Minibinder variants against a gammaproteobacterial anti-sigma factor antagonist

A serine at the start of a helix is the landmark of this site, with both polar and hydrophobic binder side chains gathered around it. It belongs to the target, an anti-sigma factor antagonist from Gammaproteobacteria, and borders a patch of leucines and methionines ringed by charged residues. All structures and binding outcomes here are computed predictions, and none has been measured.

Target sequence: MRYEISQQGNSTVLQVNEERFDAKLAPQFREVLETLTPDLSPNVVLDISNVKFMDSSGLGAVMGVYKMLRDKKIAVANAQKPVQDLFKLTRMDRLIKTYTSVDEALATAV

Starting binder sequence: SELEEFIRFLQGLLPALEALVAAGLEQADAVAAKIKDPGDRELIREHFGPHLTADEIKEFMKDIRAKIEQLKEELANQ

Folding the sequences together gives this model.
């Protein structure tokens, strides 16, 4: 999985540099987050601005990481319209906060 | 197209949600075990079963059907 990671105060920003978050990517995403866990800040922002498509495997991977990182605050930023609609339709947004930008997510993470 | 893939995904999820509501949410593991798609199986077992009520899932299924019709209209206009 192509990604970029940065630390900003008490937040880690993980940018997913893939266009499809599907069955091929889902296990790679889980592995990356598992490997990074010792180095993650208390607040984690998933920047999915590049993701054009997400299916049930992608949603499951996000839920799995949410459960794996239960002692942290997890948020999603920059979801494109189809993906944002999917989060709302599945009620995933009740468990994982979504923001229109990384800056907005970081402002709330204090 | 990505619209066609979203439509297929949503259409595939509906039977799984119908089965969950019919069996009862406490049967989420049993319902999930019959689902072939690993992603759909995980969503039923880990998200829809433990975190929502039957009424919320019925509302969601209504929203999915409406969304499918919206996406079909968008596809027809391409």
């Amino acid at each position: 999985m192509r990604y970029e990671i940065s630390q900003q105060g008490n937040s880690t920003v993980l940018q997913v540099n893939e266009e499809r978050f599907d069955a091929k990517l889902a296990p790679q995403f889980r592995e990356v987050l598992e490997t990074l866990t010792p180095d993650l800040s208390p607040n984690v922002v998933l920047d999915i601005s590049n993701v054009k498509f997400m299916d049930s495997s992608g949603l499951g991977a996000v839920m799995g990481v949410y459960k794996m990182l239960r002692d942290k605050k997890i948020a999603v930023a920059n979801a494109q319209k189809p993906v944002q609609d999917l989060f709302k339709l599945t009620r995933m947004d009740r468990l994982i906060k979504t923001y229109t930008s990384v800056d907005e997510a970081l402002a709330t993470a204090v | 197209s990505e619209l066609e893939e979203f439509i297929r995904f949503l259409q595939g999820l509906l039977p799984a949600l119908e089965a969950l509501v019919a069996a009862g949410l406490e049967q989420a593991d049993a319902v999930a075990a019959k689902i072939k798609d690993p992603g759909d199986r995980e969503l039923i077992r880990e998200h829809f079963g433990p975190h929502l009520t039957a009424d919320e899932i019925k509302e969601f299924m209504k929203d999915i059907r409406a969304k499918i019709e919206q996406l079909k209209e968008e596809l027809a206009n391409q």

The binder is a helical protein of 78 residues. Its helix 1 lies against the target loop around F53, its helix 3 runs from target S56 toward T90 and M92, and its helix 4 faces target D85, L89, R91 and R94. Each trial places one mutation in the running best, which at first is the starting design.

Trial 1 is K67→Y, in binder helix 4. With this mutation, the binder is predicted to end up binding about as well as before. The lysine forms a salt bridge with target D85 and rests against D85 and L89, but it also sits near the like charge of target K81. Tyrosine keeps the packing and hydrogen bonds to D85, while binder E2 loses touch with target K52. Giving up a salt bridge and relieving a repulsion may roughly cancel. The binder keeps K67.

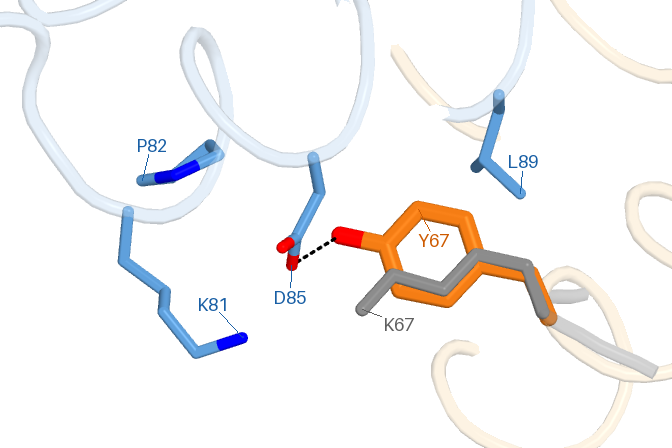
Binder K67→Y, with the old side chain in gray, the new one in orange, and target K81, P82, D85 and L89 in blue. These views use one predicted model apiece and draw its polar contacts as dashes; the discussion ignores those that don't recur across predictions.

Trial 2 is G39→T, in binder helix 3. The predicted binding outcome, with the running best as the point of comparison, is a loss. The glycine only grazes target S56 and S57, and the threonine variant cannot be placed on the target with confidence. A likely reading is that the helix passes too close to these serines to leave room for a side chain. G39 stays.

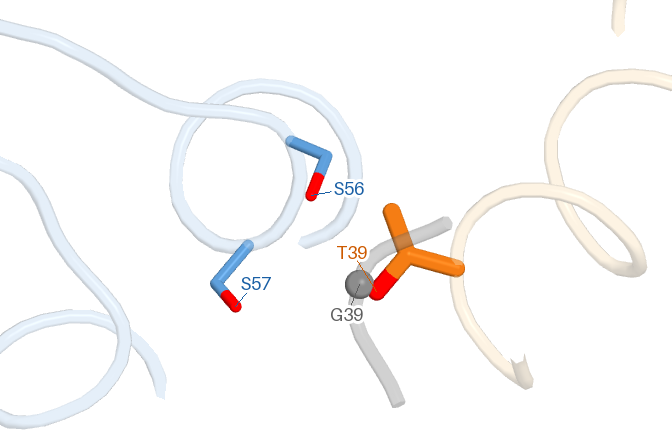
Binder G39→T beside target S56 and S57.

Trial 3 is F9→M, in binder helix 1. Placed in the running best, it shifts predicted binding favorably. Methionine lies against the same target residues as phenylalanine: D55, S56 and L86. Elsewhere, binder E46 loses a backbone hydrogen bond with target K67, and binder K67 stops packing against target D85. These contacts do not explain the gain, though a flexible chain may fit this partly polar spot better than a rigid ring. M9 is carried forward.

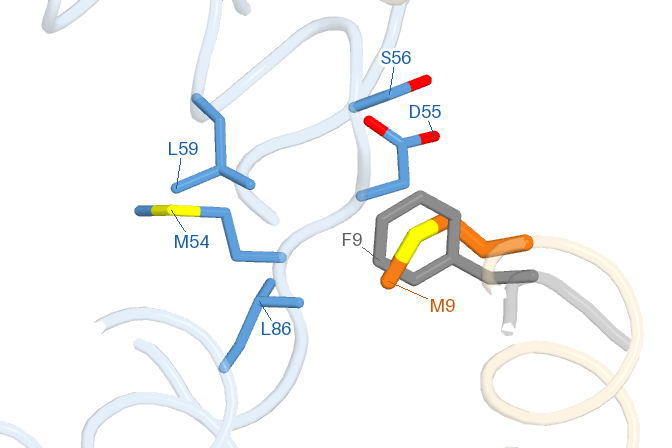
Binder F9→M among target M54, D55, S56, L59 and L86.

Trial 4 is E46→W, in binder helix 3. No effect on affinity is expected. The glutamate lies along target K67 and pairs with its charge, whereas tryptophan covers both K67 and M63 of the target. The salt bridge from binder K67 to target D85 also disappears. The added nonpolar contact perhaps just repays the lost ion pairs, and E46 stays.

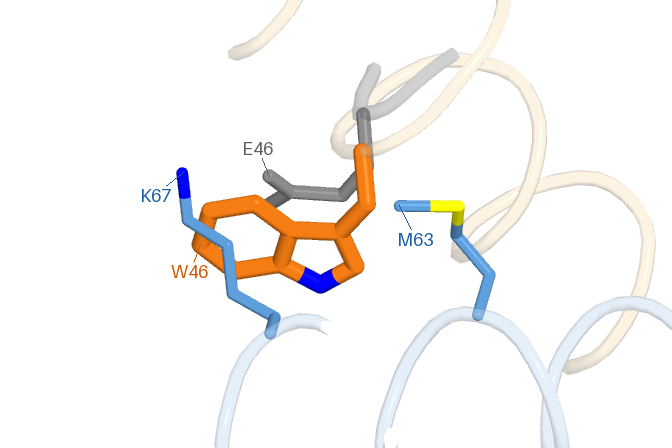
Binder E46→W with target M63 and K67.

Trial 5 is G39→V, in binder helix 3. Here the binder ends up binding far worse in the prediction. Where glycine brushes target S56 and S57, valine yields no reliable model of the complex. Like threonine, it branches right next to the backbone, which supports the inference that space is tight. The running best keeps its glycine.

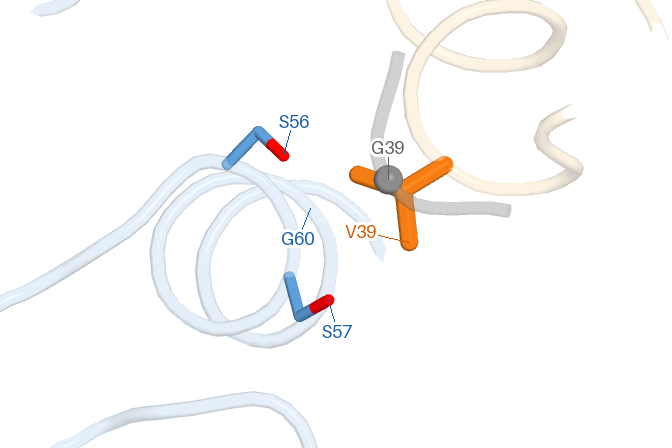
Binder G39→V near target S56, S57 and G60.

Trial 6 is H47→D, in binder helix 3. Against the running best, the computed binding outcome is a wash. Histidine hydrogen bonds to the backbone of target T90 and leans on target M92 and L95. Aspartate instead touches target M63 and M92 and forms a salt bridge with target K67. Among other shifts, binder E46 trades its own salt bridge with that lysine for a backbone hydrogen bond, and binder F48 reaches target M92. One polar anchor seems to stand in for another. H47 is retained.

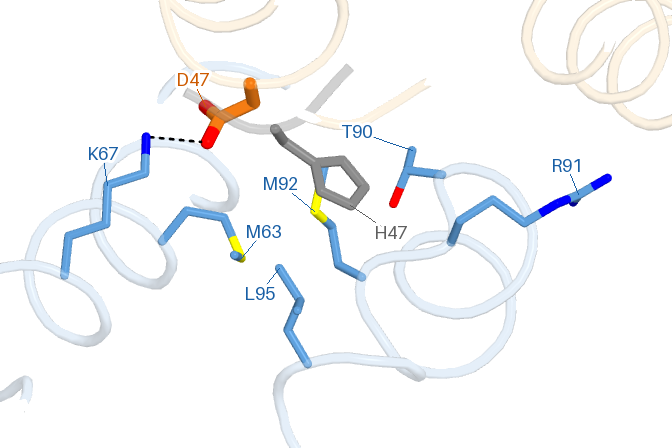
Binder H47→D with target M63, K67, T90, M92 and L95.

Trial 7 is E42→G, in binder helix 3. In the running best, it leaves predicted binding where it was. The glutamate forms a salt bridge with target R30 and sits against target G60, while glycine makes no lasting contact. Binder E46 regains its backbone hydrogen bond with target K67, and binder K67 settles against target D85, near K81. Either the R30 pair is worth little or these adjustments offset its loss. E42 stays.

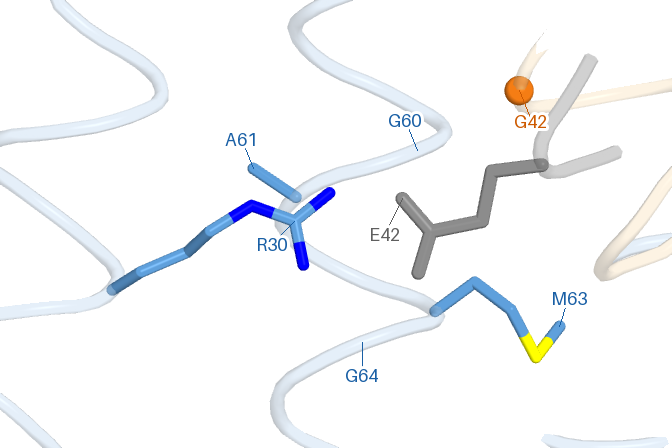
Binder E42→G with target R30, G60, A61, M63 and G64.

Trial 8 is G39→A, in binder helix 3. The expected effect on affinity is detrimental. Alanine presses on target S56 and S57, which glycine only skims, and binder K67 gains packing against target D85. More contact is not always better: together with threonine and valine, this result suggests that even a methyl group crowds the serines. G39 remains.

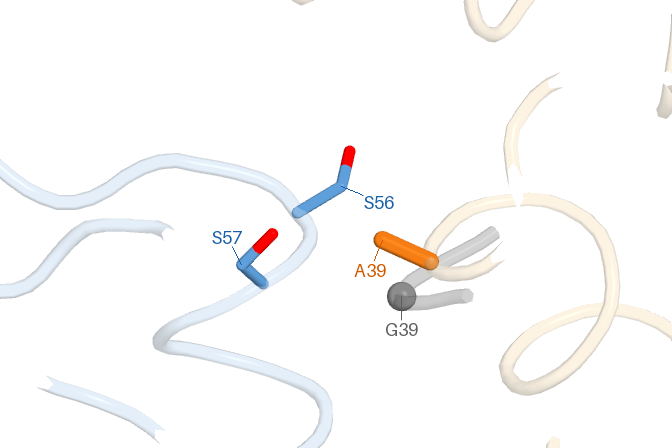
Binder G39→A next to target S56 and S57.

Trial 9 is H47→N, in binder helix 3. With asparagine, the binder is predicted to end up binding worse. Histidine bonds to the target T90 backbone and touches M92 and L95, but the variant's placement is too uncertain to read contacts from. Asparagine may lack the reach of histidine while also lacking the charge that lets aspartate pair with target K67. The mutation is dropped.

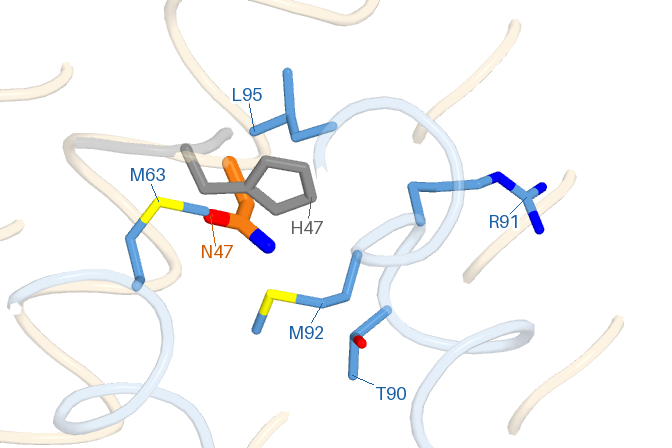
Binder H47→N with target M63, T90, R91, M92 and L95.

Trial 10 is F6→T, in binder helix 1. Compared with the running best, the predicted binding outcome is a large gain. The phenylalanine rests on target F53 and P82, whereas threonine makes only glancing contact with target F53 and L86. The contacts alone do not account for this. Possibly the bulky ring keeps the rest of the binder from seating well. T6 joins M9 in the running best.

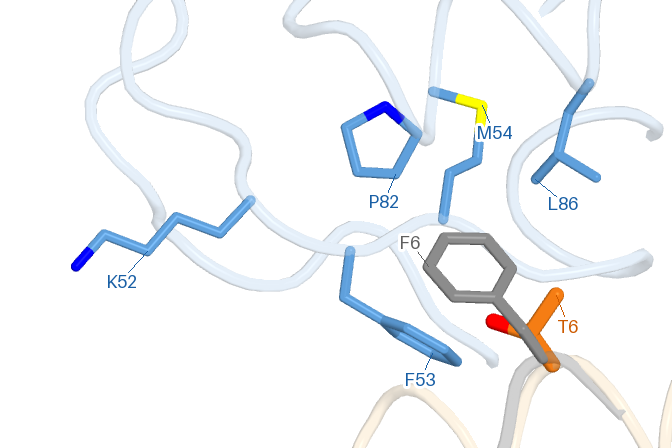
Binder F6→T with target K52, F53, M54, P82 and L86.

Trial 11 is M9→E, in binder helix 1. Placed in the running best, it shifts modelled binding very unfavorably. Methionine fits against target D55, S56 and L86, and the glutamate variant finds no dependable binding position. A carboxylate here would sit between the negative D55 and the hydrophobic L86, probably a poor setting for its charge. M9 stays.

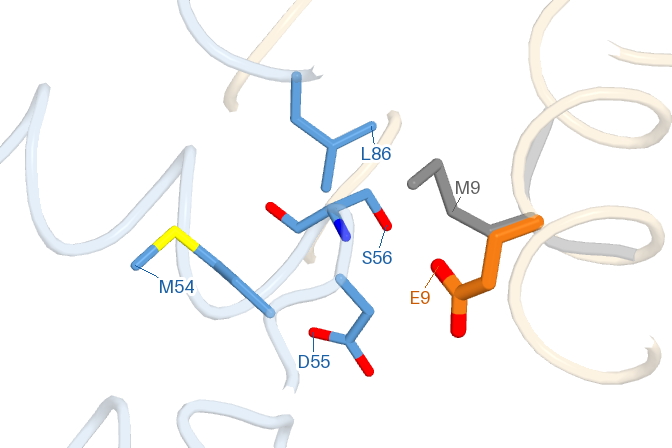
Binder M9→E, overlaid on the earlier design's pose, with target M54, D55, S56 and L86.

Trial 12 is F48→N, in binder helix 3. The predicted effect on affinity is strongly detrimental. The phenylalanine lies against target T90, and with asparagine the arrangement of the complex becomes uncertain. A small polar amide presumably cannot replace the hydrophobic bulk of the ring. F48 is kept.

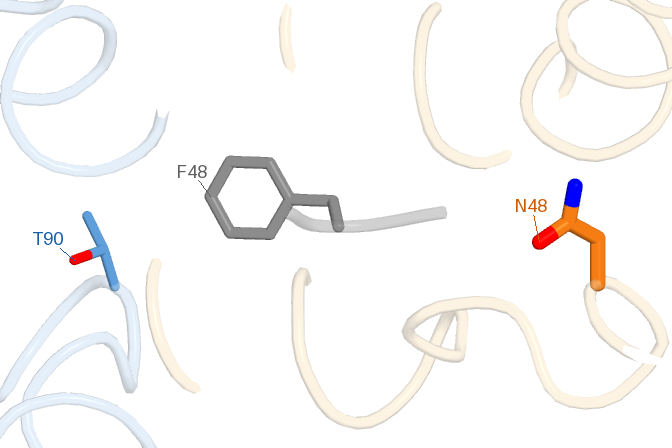
Binder F48→N, overlaid on the earlier design's pose, with target T90.

Trial 13 is D37→E, in the binder loop before helix 3. As modelled, the binder ends up binding about as well as before. In the running best, the aspartate hydrogen bonds to target S56. The longer glutamate holds no steady contact, while binder H47 picks up contact with target L95. That hydrogen bond appears dispensable, but with nothing gained, D37 stays.

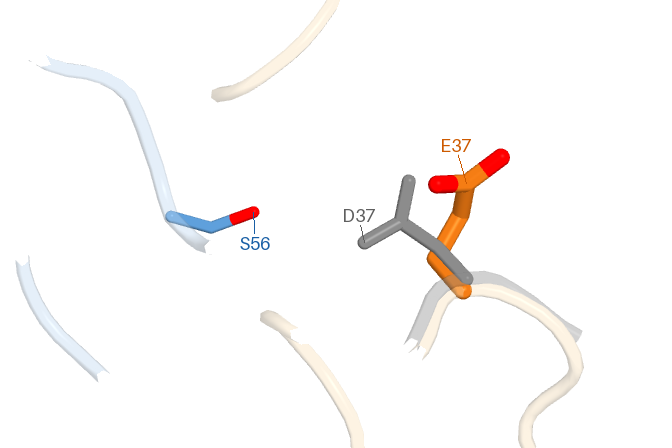
Binder D37→E near target S56.

Trial 14 is L43→W, in binder helix 3. The computed binding outcome, relative to the running best, is a large loss. Leucine nestles against target S56, L59 and G60. Tryptophan keeps S56 and L59 but leaves G60 for T90, while binder F48 loses its contact with T90 and binder E46 gains one with target M63. The large ring appears to displace F48 and spoil a close fit. L43 is retained.

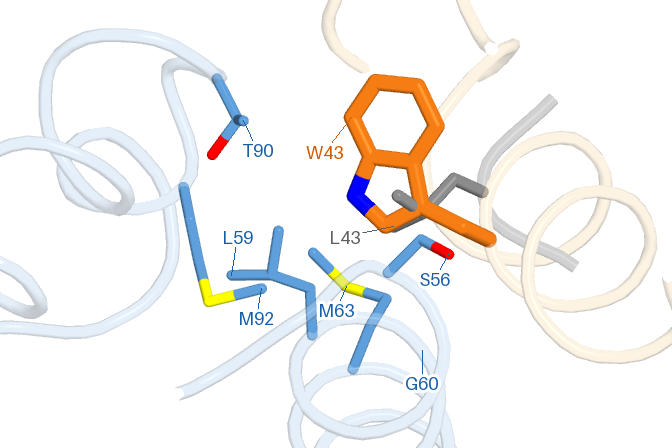
Binder L43→W among target S56, L59, G60, M63, T90 and M92.

Trial 15 is D63→Y, in binder helix 4. In the running best, it shifts predicted binding sharply for the worse. The aspartate forms a salt bridge with target R91, and the tyrosine variant gives no trustworthy complex. The cause may be the missing charge, the added bulk or both. D63 stays.

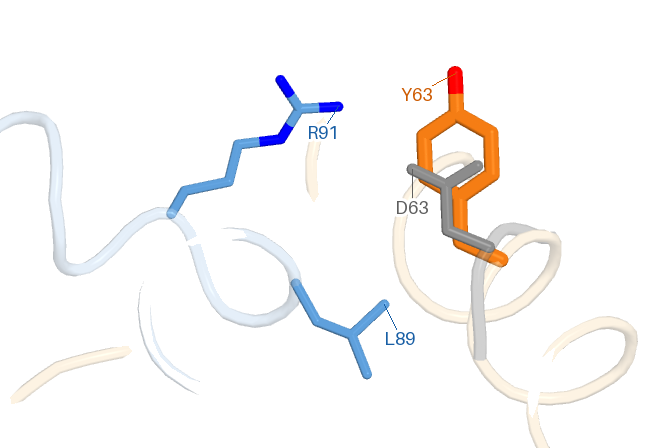
Binder D63→Y with target L89 and R91.

Trial 16 is F48→A, in binder helix 3. Its expected effect on affinity is highly detrimental. Alanine no longer reaches target T90, and the change spreads: binder L43 comes off target G60 and binder L52 off target R91, although binder E46 now touches target M63. As with asparagine, lost bulk is the likely cause, and the ring may also hold its neighbors in position. F48 remains.

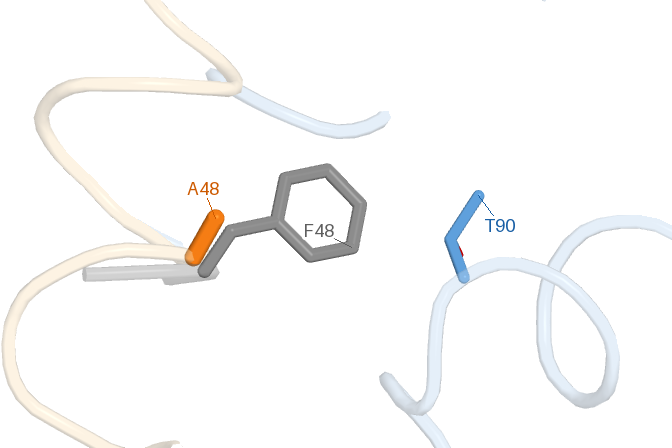
Binder F48→A beside target T90.

Trial 17 is F60→V, in binder helix 4. With this mutation, the binder is predicted to end up binding far better. Phenylalanine lies on target L89 and T90, while valine sits against target R91. The smaller side chain may let helix 4 settle more comfortably along this stretch, though the contacts do not establish that. V60 is carried forward.

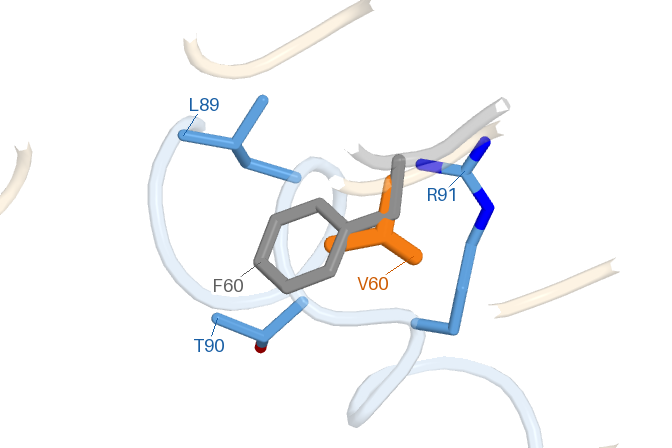
Binder F60→V with target L89, T90 and R91.

The best design of the series combines F6→T, F9→M and F60→V. Its predicted binding is far better than that of the start, and its interface is modelled with confidence.

Final binder sequence: SELEETIRMLQGLLPALEALVAAGLEQADAVAAKIKDPGDRELIREHFGPHLTADEIKEVMKDIRAKIEQLKEELANQ

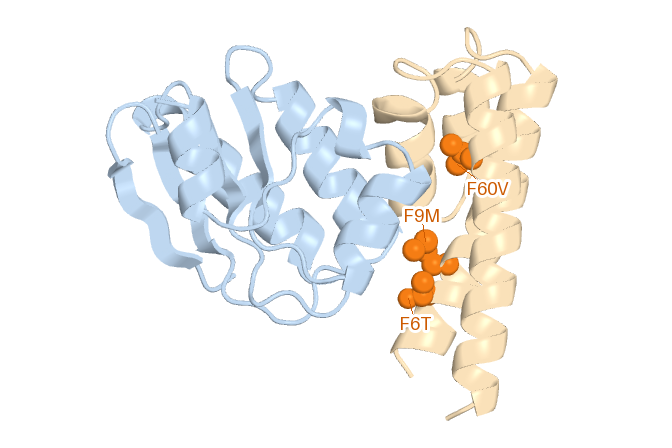
The whole final complex, with the target in pale blue, the binder in pale orange, and binder T6, M9 and V60 as orange spheres.

Against this target, the predictions favor a close fit along binder helix 3. That means glycine at position 39 opposite target S56 and S57, a leucine-sized side chain at 43 over target L59 and G60, and a large hydrophobic one such as phenylalanine at 48 against target T90. Binder position 47 does well with histidine bonded to the target T90 backbone, or about equally with aspartate paired to target K67. On the flanking helices, the predictions prefer methionine at 9, the compact threonine at 6 and valine at 60, and aspartate at 63 facing target R91.

The predictions disfavor phenylalanine at binder positions 6, 9 and 60, even a small side chain at 39, tryptophan at 43, asparagine at 47, small residues at 48, glutamate at 9 and tyrosine at 63. Binder positions 37, 42, 46 and 67 each tolerate the one mutation tried, so their polar contacts seem more negotiable than the size and shape of the side chains that seat the helices.